# Mutating a nanobody against a Poribacteria protein

The target is the gamma-butyrobetaine hydroxylase-like N-terminal domain-containing protein from Poribacteria bacterium.

Target sequence: MNEYQPVEIRRLSNSLFIQWKDGIESECTYRILRQNCPCARCDALRIEKNPLQILPSEEYWEELQIVNIQKVGKYAIRIQWSDGHKTGIYTYDFLRELIEL

Starting nanobody (both chains are numbered sequentially): QLQLQESGPGLVKPSETLSLTCTVSGGIIMSGVYYWSWIRQPPGKGLEWIGHIDFVGNTNYNPSLKNRVTISVDTSKNQFSLKLSSVTAADTAVYYCARIKRLTGEIDSRGQGTLVTVSS

Predicted starting complex, target first:
Amino acid sequence: MNEYQPVEIRRLSNSLFIQWKDGIESECTYRILRQNCPCARCDALRIEKNPLQILPSEEYWEELQIVNIQKVGKYAIRIQWSDGHKTGIYTYDFLRELIEL
Amino acid sequence: QLQLQESGPGLVKPSETLSLTCTVSGGIIMSGVYYWSWIRQPPGKGLEWIGHIDFVGNTNYNPSLKNRVTISVDTSKNQFSLKLSSVTAADTAVYYCARIKRLTGEIDSRGQGTLVTVSS
């Protein structure tokens, strides 16, 4: 569980780069990170499966950036997005799993 | 090896609150990969999802039960709990706690289950 420890987290132009303590390097696009935000609102929307859901434009995804990354204990980061979304806590094991998508 | 164990009273009177605790061992609740969930199986019926909670306390509940359900988590004790208020005979079921993968919705692990009977 705690074996997934980042050594370095770096924001690239449209993706998050992570170097892990076990020597693996990962890159996850901002789109994938944002689409899979684990906060309550995002979870509720995914669970609802609303066919009338308004989907963001490609321009939205192209412009999406991370404004801030805040460490949460030794196990997670909180990401603040340029669209104002800031409630998602991404545990390191979750980040590692997203990359495998 | 991860284990989930339900505990609580097996008999609850009508109109009272059903209260169960799930103790997690061989793993930790503090993970964004999973939801911590309650499901039940009434006699002769299929499984019914009650709701789930993540490690920070975000909940989602079955709309048919929503006004009677509270799920909580205590990460320091590695436990999560269920309270179902105003019970009737229709709430008699085997209750299971479960770990569910956030990304897929699959049950990753489930407890043995505990029968709760609502009866005078």

All structures and binding effects here are predicted rather than measured, and may be mistaken.

## 1. Tyr35 to Phe, Val56 to Ile, Gly105 to Arg

What happens when each binding loop takes one mutation? In the starting nanobody, Tyr35 (CDR1) hydrogen-bonds to target Asp43, Val56 (CDR2) grazes target Ile89, and Gly105 (CDR3) has no stable partner.

The modelled interface improves, and this mutant becomes the template, the basis for further mutation and comparison. Phe35 rests against target Asp43 without the hydrogen bond, Ile56 packs against target Ile89, and Arg105 reaches target Ile47 and the like-charged Arg46. Binder Gly32 gains a backbone hydrogen bond to target Asp93. Added packing may explain the gain, but no single mutation can be credited.

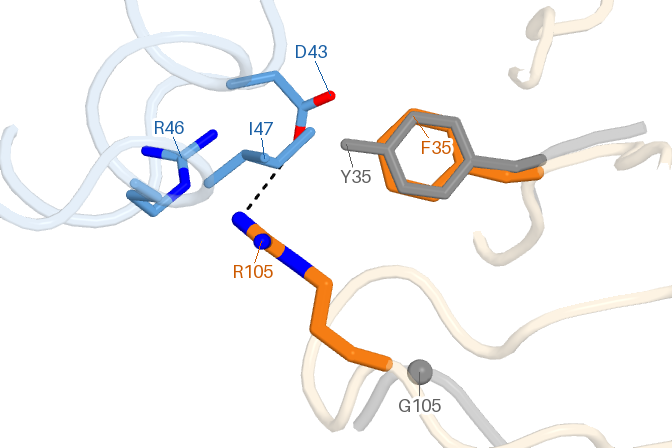
Gly105 to Arg and Tyr35 to Phe beside target Asp43, Arg46 and Ile47, with old side chains gray, new ones orange and target residues blue. Dashes in these pictures mark polar contacts in a single prediction; some don't hold up in repeat predictions, and the text doesn't count them.

## 2. Ile28 to Phe, Gly32 to Asn, Arg105 to Tyr

How do two rings and an amide fare? In CDR1, Ile28 touches target Met1 and the Gly32 backbone hydrogen-bonds to target Thr91 and Asp93. Binder Arg105 lies against target Arg46 and Ile47.

The modelled interface deteriorates, so the template stays. Phe28 still touches target Met1, Tyr105 keeps target Ile47, and Asn32 contacts target Pro38, Thr91 and Phe94 but loses the Asp93 bond. Crowding at position 32 is one possible cause.

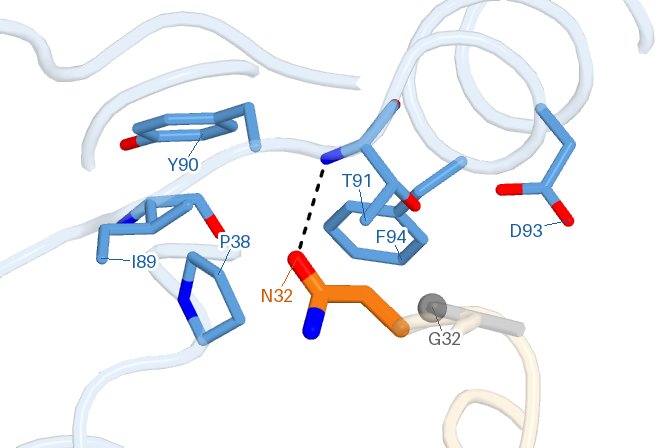
Gly32 to Asn among target Pro38, Thr91, Asp93 and Phe94.

## 3. Arg105 to Phe

Does charge matter at binder Arg105, which touches target Ile47 and the positive Arg46?

The modelled interface is about the same, and arginine stays. Phe105 keeps the contact with target Ile47, which binder His52 now also touches. The neighboring positive charges apparently cost little overall.

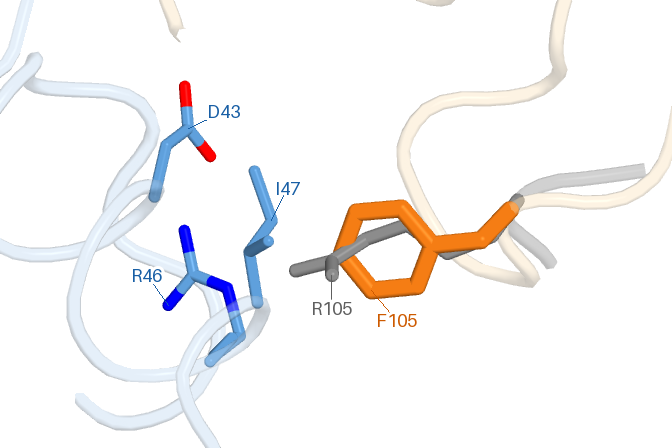
Arg105 to Phe near target Asp43, Arg46 and Ile47.

## 4. Asn58 to Phe

What does a ring do in place of CDR2's Asn58, which sits against target Ala40?

With this mutation the modelled interface deteriorates, and it is dropped. Phe58 touches the same alanine, so the contacts do not explain the loss.

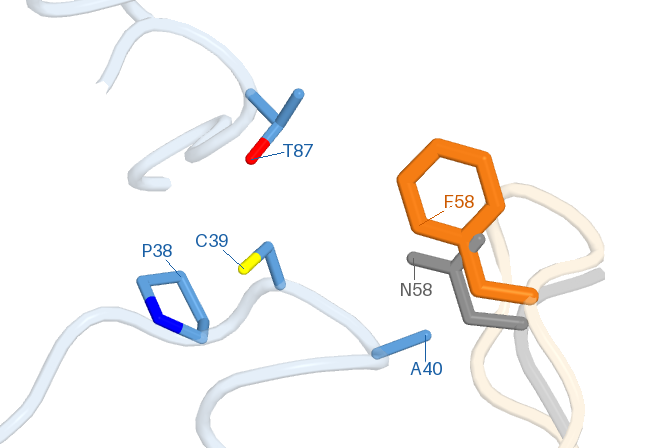
Asn58 to Phe beside target Pro38, Cys39 and Ala40.

## 5. Gly32 to Ser, Asn60 to Gln, Arg102 to Gln

What follows from three polar replacements? Binder Gly32 bonds to target Thr91 and Asp93. Asn60 (CDR2) hydrogen-bonds to target Asp43 and touches Ala44 and Ile47. Arg102 (CDR3) lies against target Pro38 and Phe94, hydrogen-bonding to the proline's backbone.

The modelled interface deteriorates, leaving the template unchanged. The nanobody docks differently, with Ser32 at target Glu63, Gln60 at target Leu52, Gln53 and Ile54, and Gln102 at target Pro56, Ser57 and Tyr60. At least one replaced residue probably helps hold the original placement.

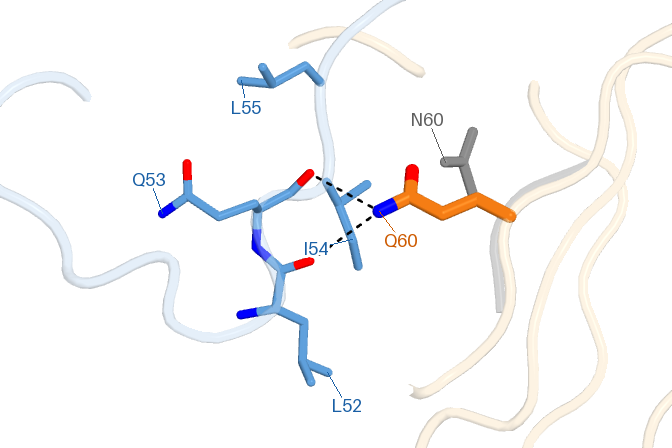
Asn60 to Gln near target Leu52, Gln53 and Ile54, with the old binder laid onto the new pose.

## 6. Ser31 to Asp, Phe35 to Tyr, Asp54 to Phe

What if an acid moves from CDR2 to CDR1 while tyrosine returns? Binder Ser31 hydrogen-bonds to target Asp93, Phe35 touches target Asp43, and Asp54 grazes target Pro38.

The modelled interface deteriorates sharply, and the mutant is set aside. It has no reliable predicted placement. Repulsion between Asp31 and target Asp93 is plausible, though the three effects cannot be separated.

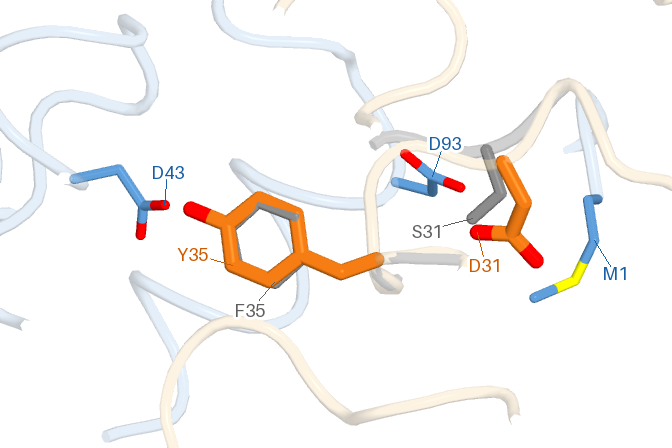
Phe35 to Tyr and Ser31 to Asp, laid onto the template's pose near target Met1, Asp43 and Asp93.

## 7. Asn58 to Trp

How does the largest side chain compare with binder Asn58 against target Ala40?

The modelled interface holds roughly steady, and asparagine stays. Trp58 touches target Ala40, binder Asn60 gains a hydrogen bond to that alanine's backbone, and binder Arg105 leaves target Ile47. Bulk alone therefore seems not to explain the Phe58 result.

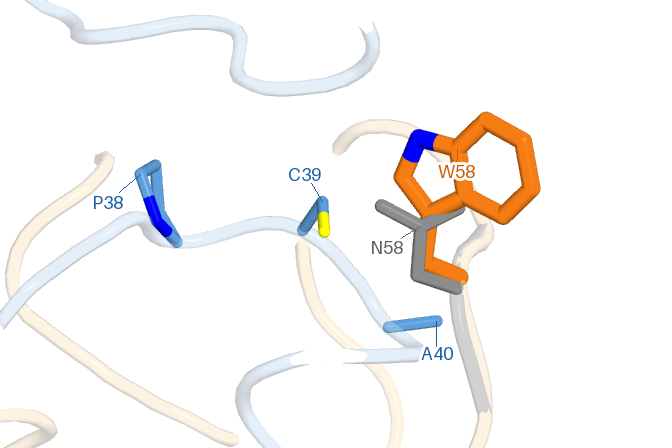
Asn58 to Trp beside target Pro38, Cys39 and Ala40.

## 8. Asp54 to Met

What comes of making binder Asp54, which only brushes target Pro38, hydrophobic?

The modelled interface deteriorates, so aspartate is kept. Met54 makes only marginal contact with target Pro38 and Asp43, while binder Arg102 now sits near the like-charged target Arg46. The acid may help balance nearby positive charge.

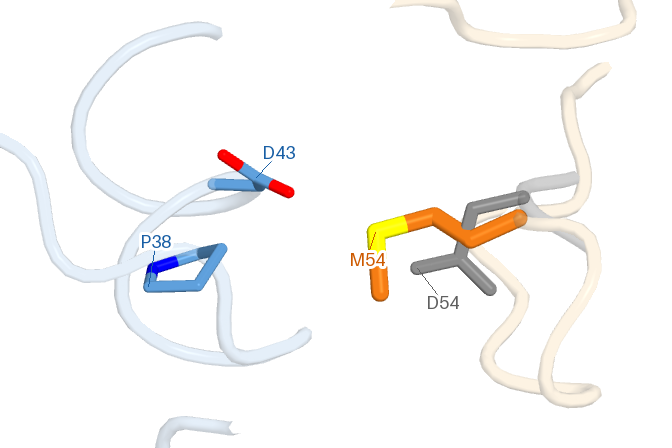
Asp54 to Met near target Pro38 and Asp43.

## 9. Ile28 to Thr

How does a smaller, polar residue fare where CDR1's Ile28 leans on target Met1?

The modelled interface improves greatly, and Thr28 enters the template. It scarcely reaches target Met1. Binder Asn60 gains a hydrogen bond to the target Ala40 backbone, while binder Met30 and Arg105 lose contact with target Tyr75 and Ile47, respectively. The loops may settle differently, but these contacts do not explain so large a gain.

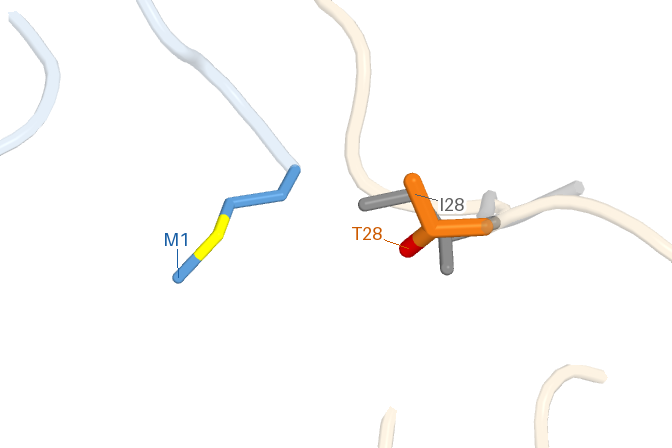
Ile28 to Thr beside target Met1.

## 10. Thr59 to Gln

Does it matter what replaces CDR2's Thr59, which hardly touches target Ala40?

The modelled interface improves, and Gln59 is carried forward. Its own contact remains marginal, but neighboring Asn58 now touches target Cys39 and hydrogen-bonds to the target Ala40 backbone. The benefit is probably indirect.

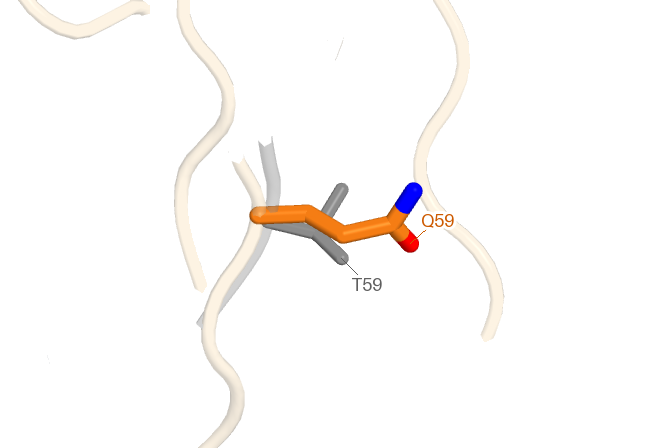
Thr59 to Gln, with no target residue close enough to draw.

## 11. Asn58 to Leu

What happens when binder Asn58 gives way to a nonpolar residue of similar size? In this template it hydrogen-bonds to the backbone of target Pro38 and Ala40 and touches Cys39 and Ala40.

The modelled interface deteriorates, and asparagine remains. Leu58 keeps the packing, but its side chain cannot hydrogen-bond, a likely cost. The tolerated tryptophan replaces an Asn58 that lacks those bonds, in an earlier template.

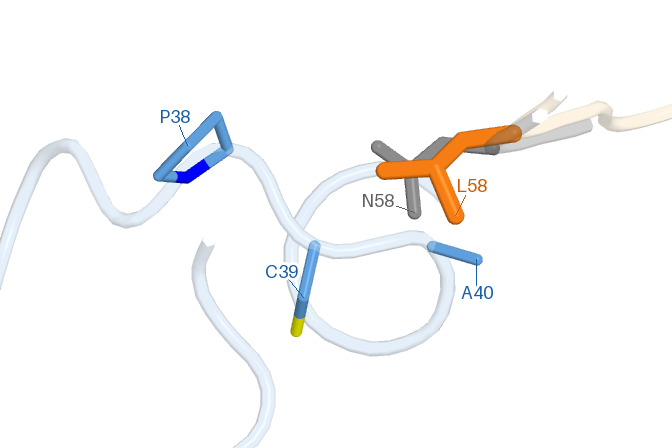
Asn58 to Leu beside target Pro38, Cys39 and Ala40.

## 12. Gly32 to Phe

What does a ring do at binder Gly32, whose backbone hydrogen-bonds to target Asp93?

The modelled interface deteriorates severely, so glycine stays. No dependable docking arrangement emerges. With the backbone so close to the target, there is probably little room for a side chain, which also fits the Asn32 and Ser32 mutants.

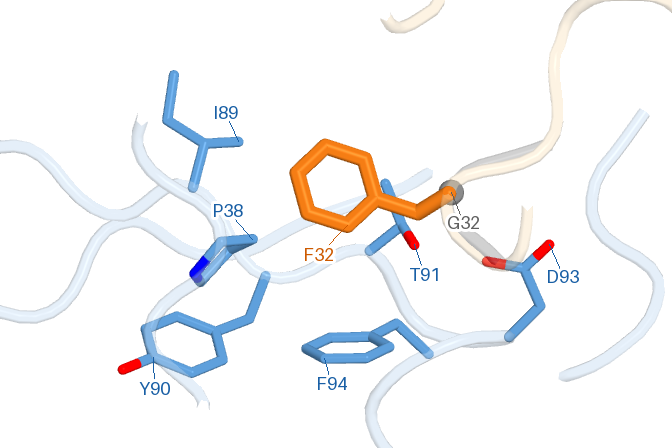
Gly32 to Phe, laid onto the template's pose among target Pro38, Thr91, Asp93 and Phe94.

## 13. Ser31 to Arg

How does a positive charge compare with binder Ser31, a hydrogen-bond partner of target Asp93?

Little changes in the modelled interface, and serine is retained. Arg31 forms a salt bridge with the same aspartate. The cost of desolvating and ordering a long side chain may offset the attraction.

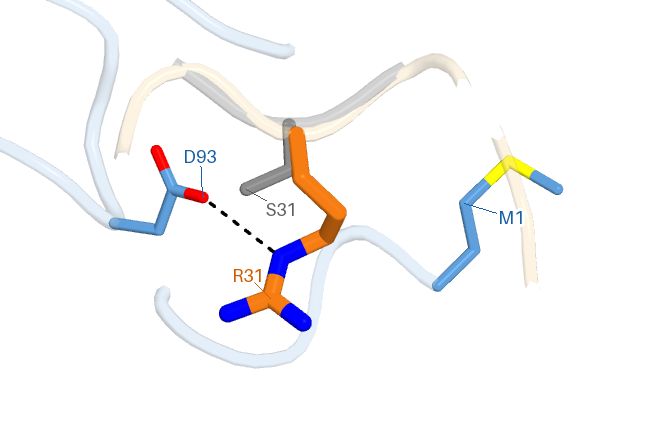
Ser31 to Arg near target Met1 and Asp93.

## 14. Arg102 to Ser

What follows from shortening binder Arg102, which lies against target Pro38 and Phe94 and bonds to the proline's backbone?

The modelled interface deteriorates greatly, and the mutation is discarded. Ser102 only skims target Phe94, and the nanobody shifts. Serine seems too short to anchor CDR3 here.

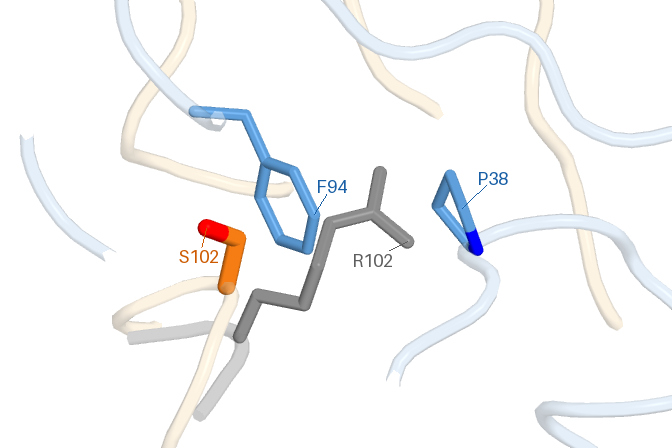
Arg102 to Ser beside target Pro38 and Phe94.

## 15. Arg102 to Lys

What if lysine takes binder Arg102's place against target Pro38 and Phe94?

The modelled interface is essentially unchanged, and the template keeps arginine. Lys102 packs against target Phe94 but loses the Pro38 contacts. Together with the serine and glutamine mutants, this suggests that length and positive charge matter more than the hydrogen bond.

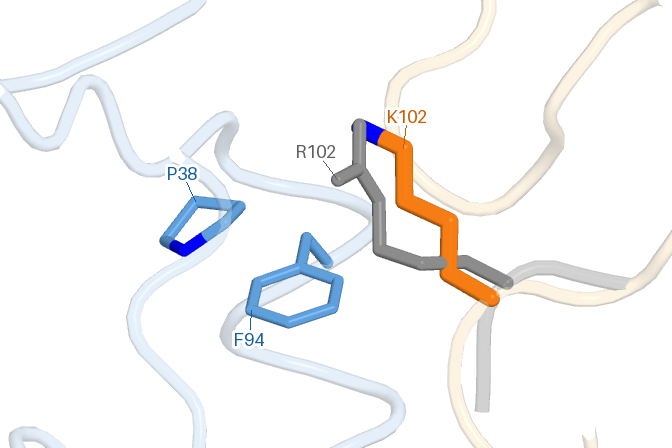
Arg102 to Lys beside target Pro38 and Phe94.

## 16. Ile56 to Phe, Asn58 to Phe, Gln59 to Pro

How does a more hydrophobic CDR2 fare? Its Ile56 touches target Ile89, Asn58 bonds to the backbone of target Pro38 and Ala40, and Gln59 grazes that alanine.

The modelled interface deteriorates, and none of the three is kept. Phe56 spreads across target Tyr75, Ile89 and Thr91, while Phe58 and Pro59 only brush target Ala40. Losing the Asn58 bonds may outweigh the extra packing, and proline may also constrain the loop.

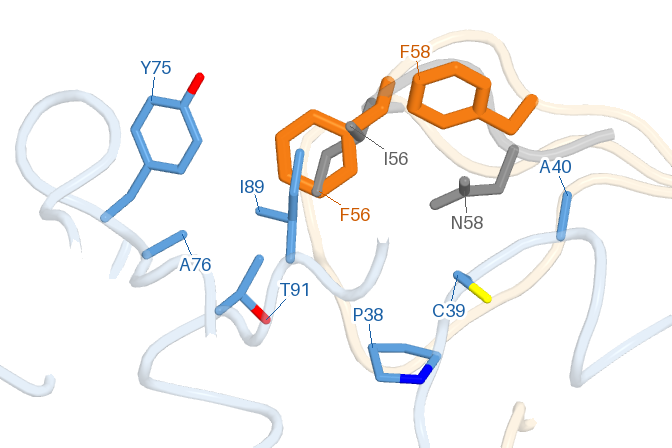
Ile56 to Phe and Asn58 to Phe near target Ala40, Tyr75, Ile89 and Thr91.

## 17. Ser31 to Gly, Ile56 to Leu, Asn60 to Arg

What do these mutations do together? Binder Ser31 bonds to target Asp93, and Ile56 touches target Ile89. Binder Asn60 hydrogen-bonds to target Asp43 and the Ala40 backbone while touching Ala44 and Ile47.

The modelled interface deteriorates steeply, so the template stands. Gly31 loses its bond, Leu56 keeps target Ile89, and Arg60 keeps target Ile47 but trades its hydrogen bonds for a salt bridge with target Glu48. Among other changes, binder Lys101 pairs with target Glu97, binder Trp49 leaves target Ile47, and target Asp43 loses its bond to binder His52 while binder Asp54 draws close. The new salt bridges apparently cannot make up for the disrupted hydrogen bonds.

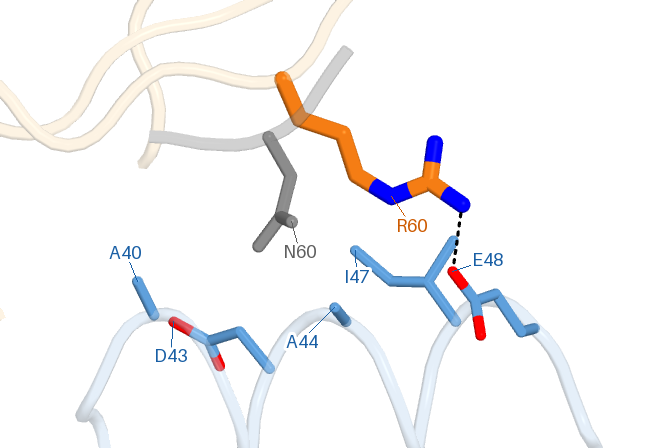
Asn60 to Arg among target Ala40, Asp43, Ile47 and Glu48.

## 18. Phe55 to Leu

How does an aliphatic side chain compare with CDR2's Phe55, which rests on target Tyr75 and Thr91?

The modelled interface deteriorates greatly, and phenylalanine stays. The mutant cannot be placed with confidence, suggesting that this patch needs the ring's size or flat face.

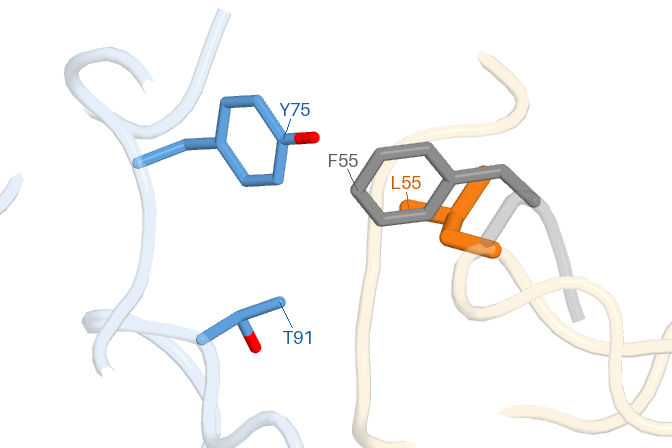
Phe55 to Leu, laid onto the template's pose beside target Tyr75 and Thr91.

## What the predictions favor

The best design is mutant 10, which carries Ile28 to Thr, Tyr35 to Phe, Val56 to Ile, Thr59 to Gln and Gly105 to Arg. Its modelled interface is confidently predicted and greatly improved over the start.

Final sequence: QLQLQESGPGLVKPSETLSLTCTVSGGTIMSGVYFWSWIRQPPGKGLEWIGHIDFIGNQNYNPSLKNRVTISVDTSKNQFSLKLSSVTAADTAVYYCARIKRLTREIDSRGQGTLVTVSS

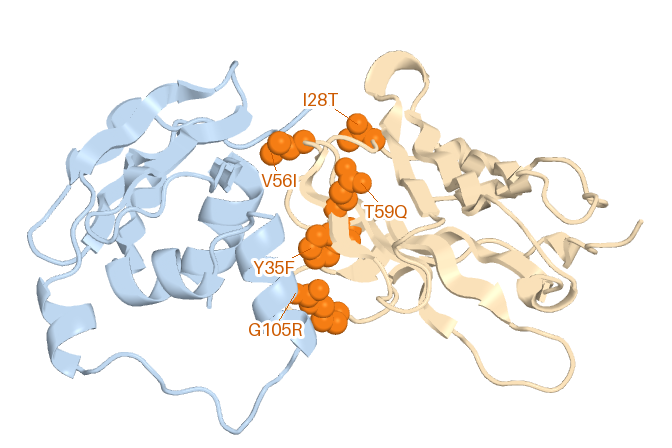
The final complex, with the target pale blue, the binder pale orange and side chains that differ from the start as orange spheres.

In CDR1, the predictions favor Gly32, whose backbone bonds to target Asp93, and a partner for that same acid at position 31, either serine or arginine. Threonine is strongly preferred to isoleucine at position 28, despite making little contact.

In CDR2, they favor aromatic Phe55 against target Tyr75 and Thr91, and the small amides Asn58 and Asn60 for hydrogen bonds to the target's Pro38 and Ala40 backbone and Asp43. Binder Asp54 and Gln59 seem to help indirectly.

In CDR3, they favor a long, positive side chain at position 102 against target Phe94, while position 105 accepts arginine or phenylalanine. Binder Phe35, Ile56 and Arg105 are supported only as a group. Binder Val33 and Leu103 also pack around target Phe94 and Glu97, but no mutant tests them.

The predictions argue against bulk at binder position 32, leucine at 55, methionine at 54, leucine or phenylalanine at 58, and a short side chain at 102. Less certainly, they disfavor an acid facing target Asp93 and longer residues at binder position 60.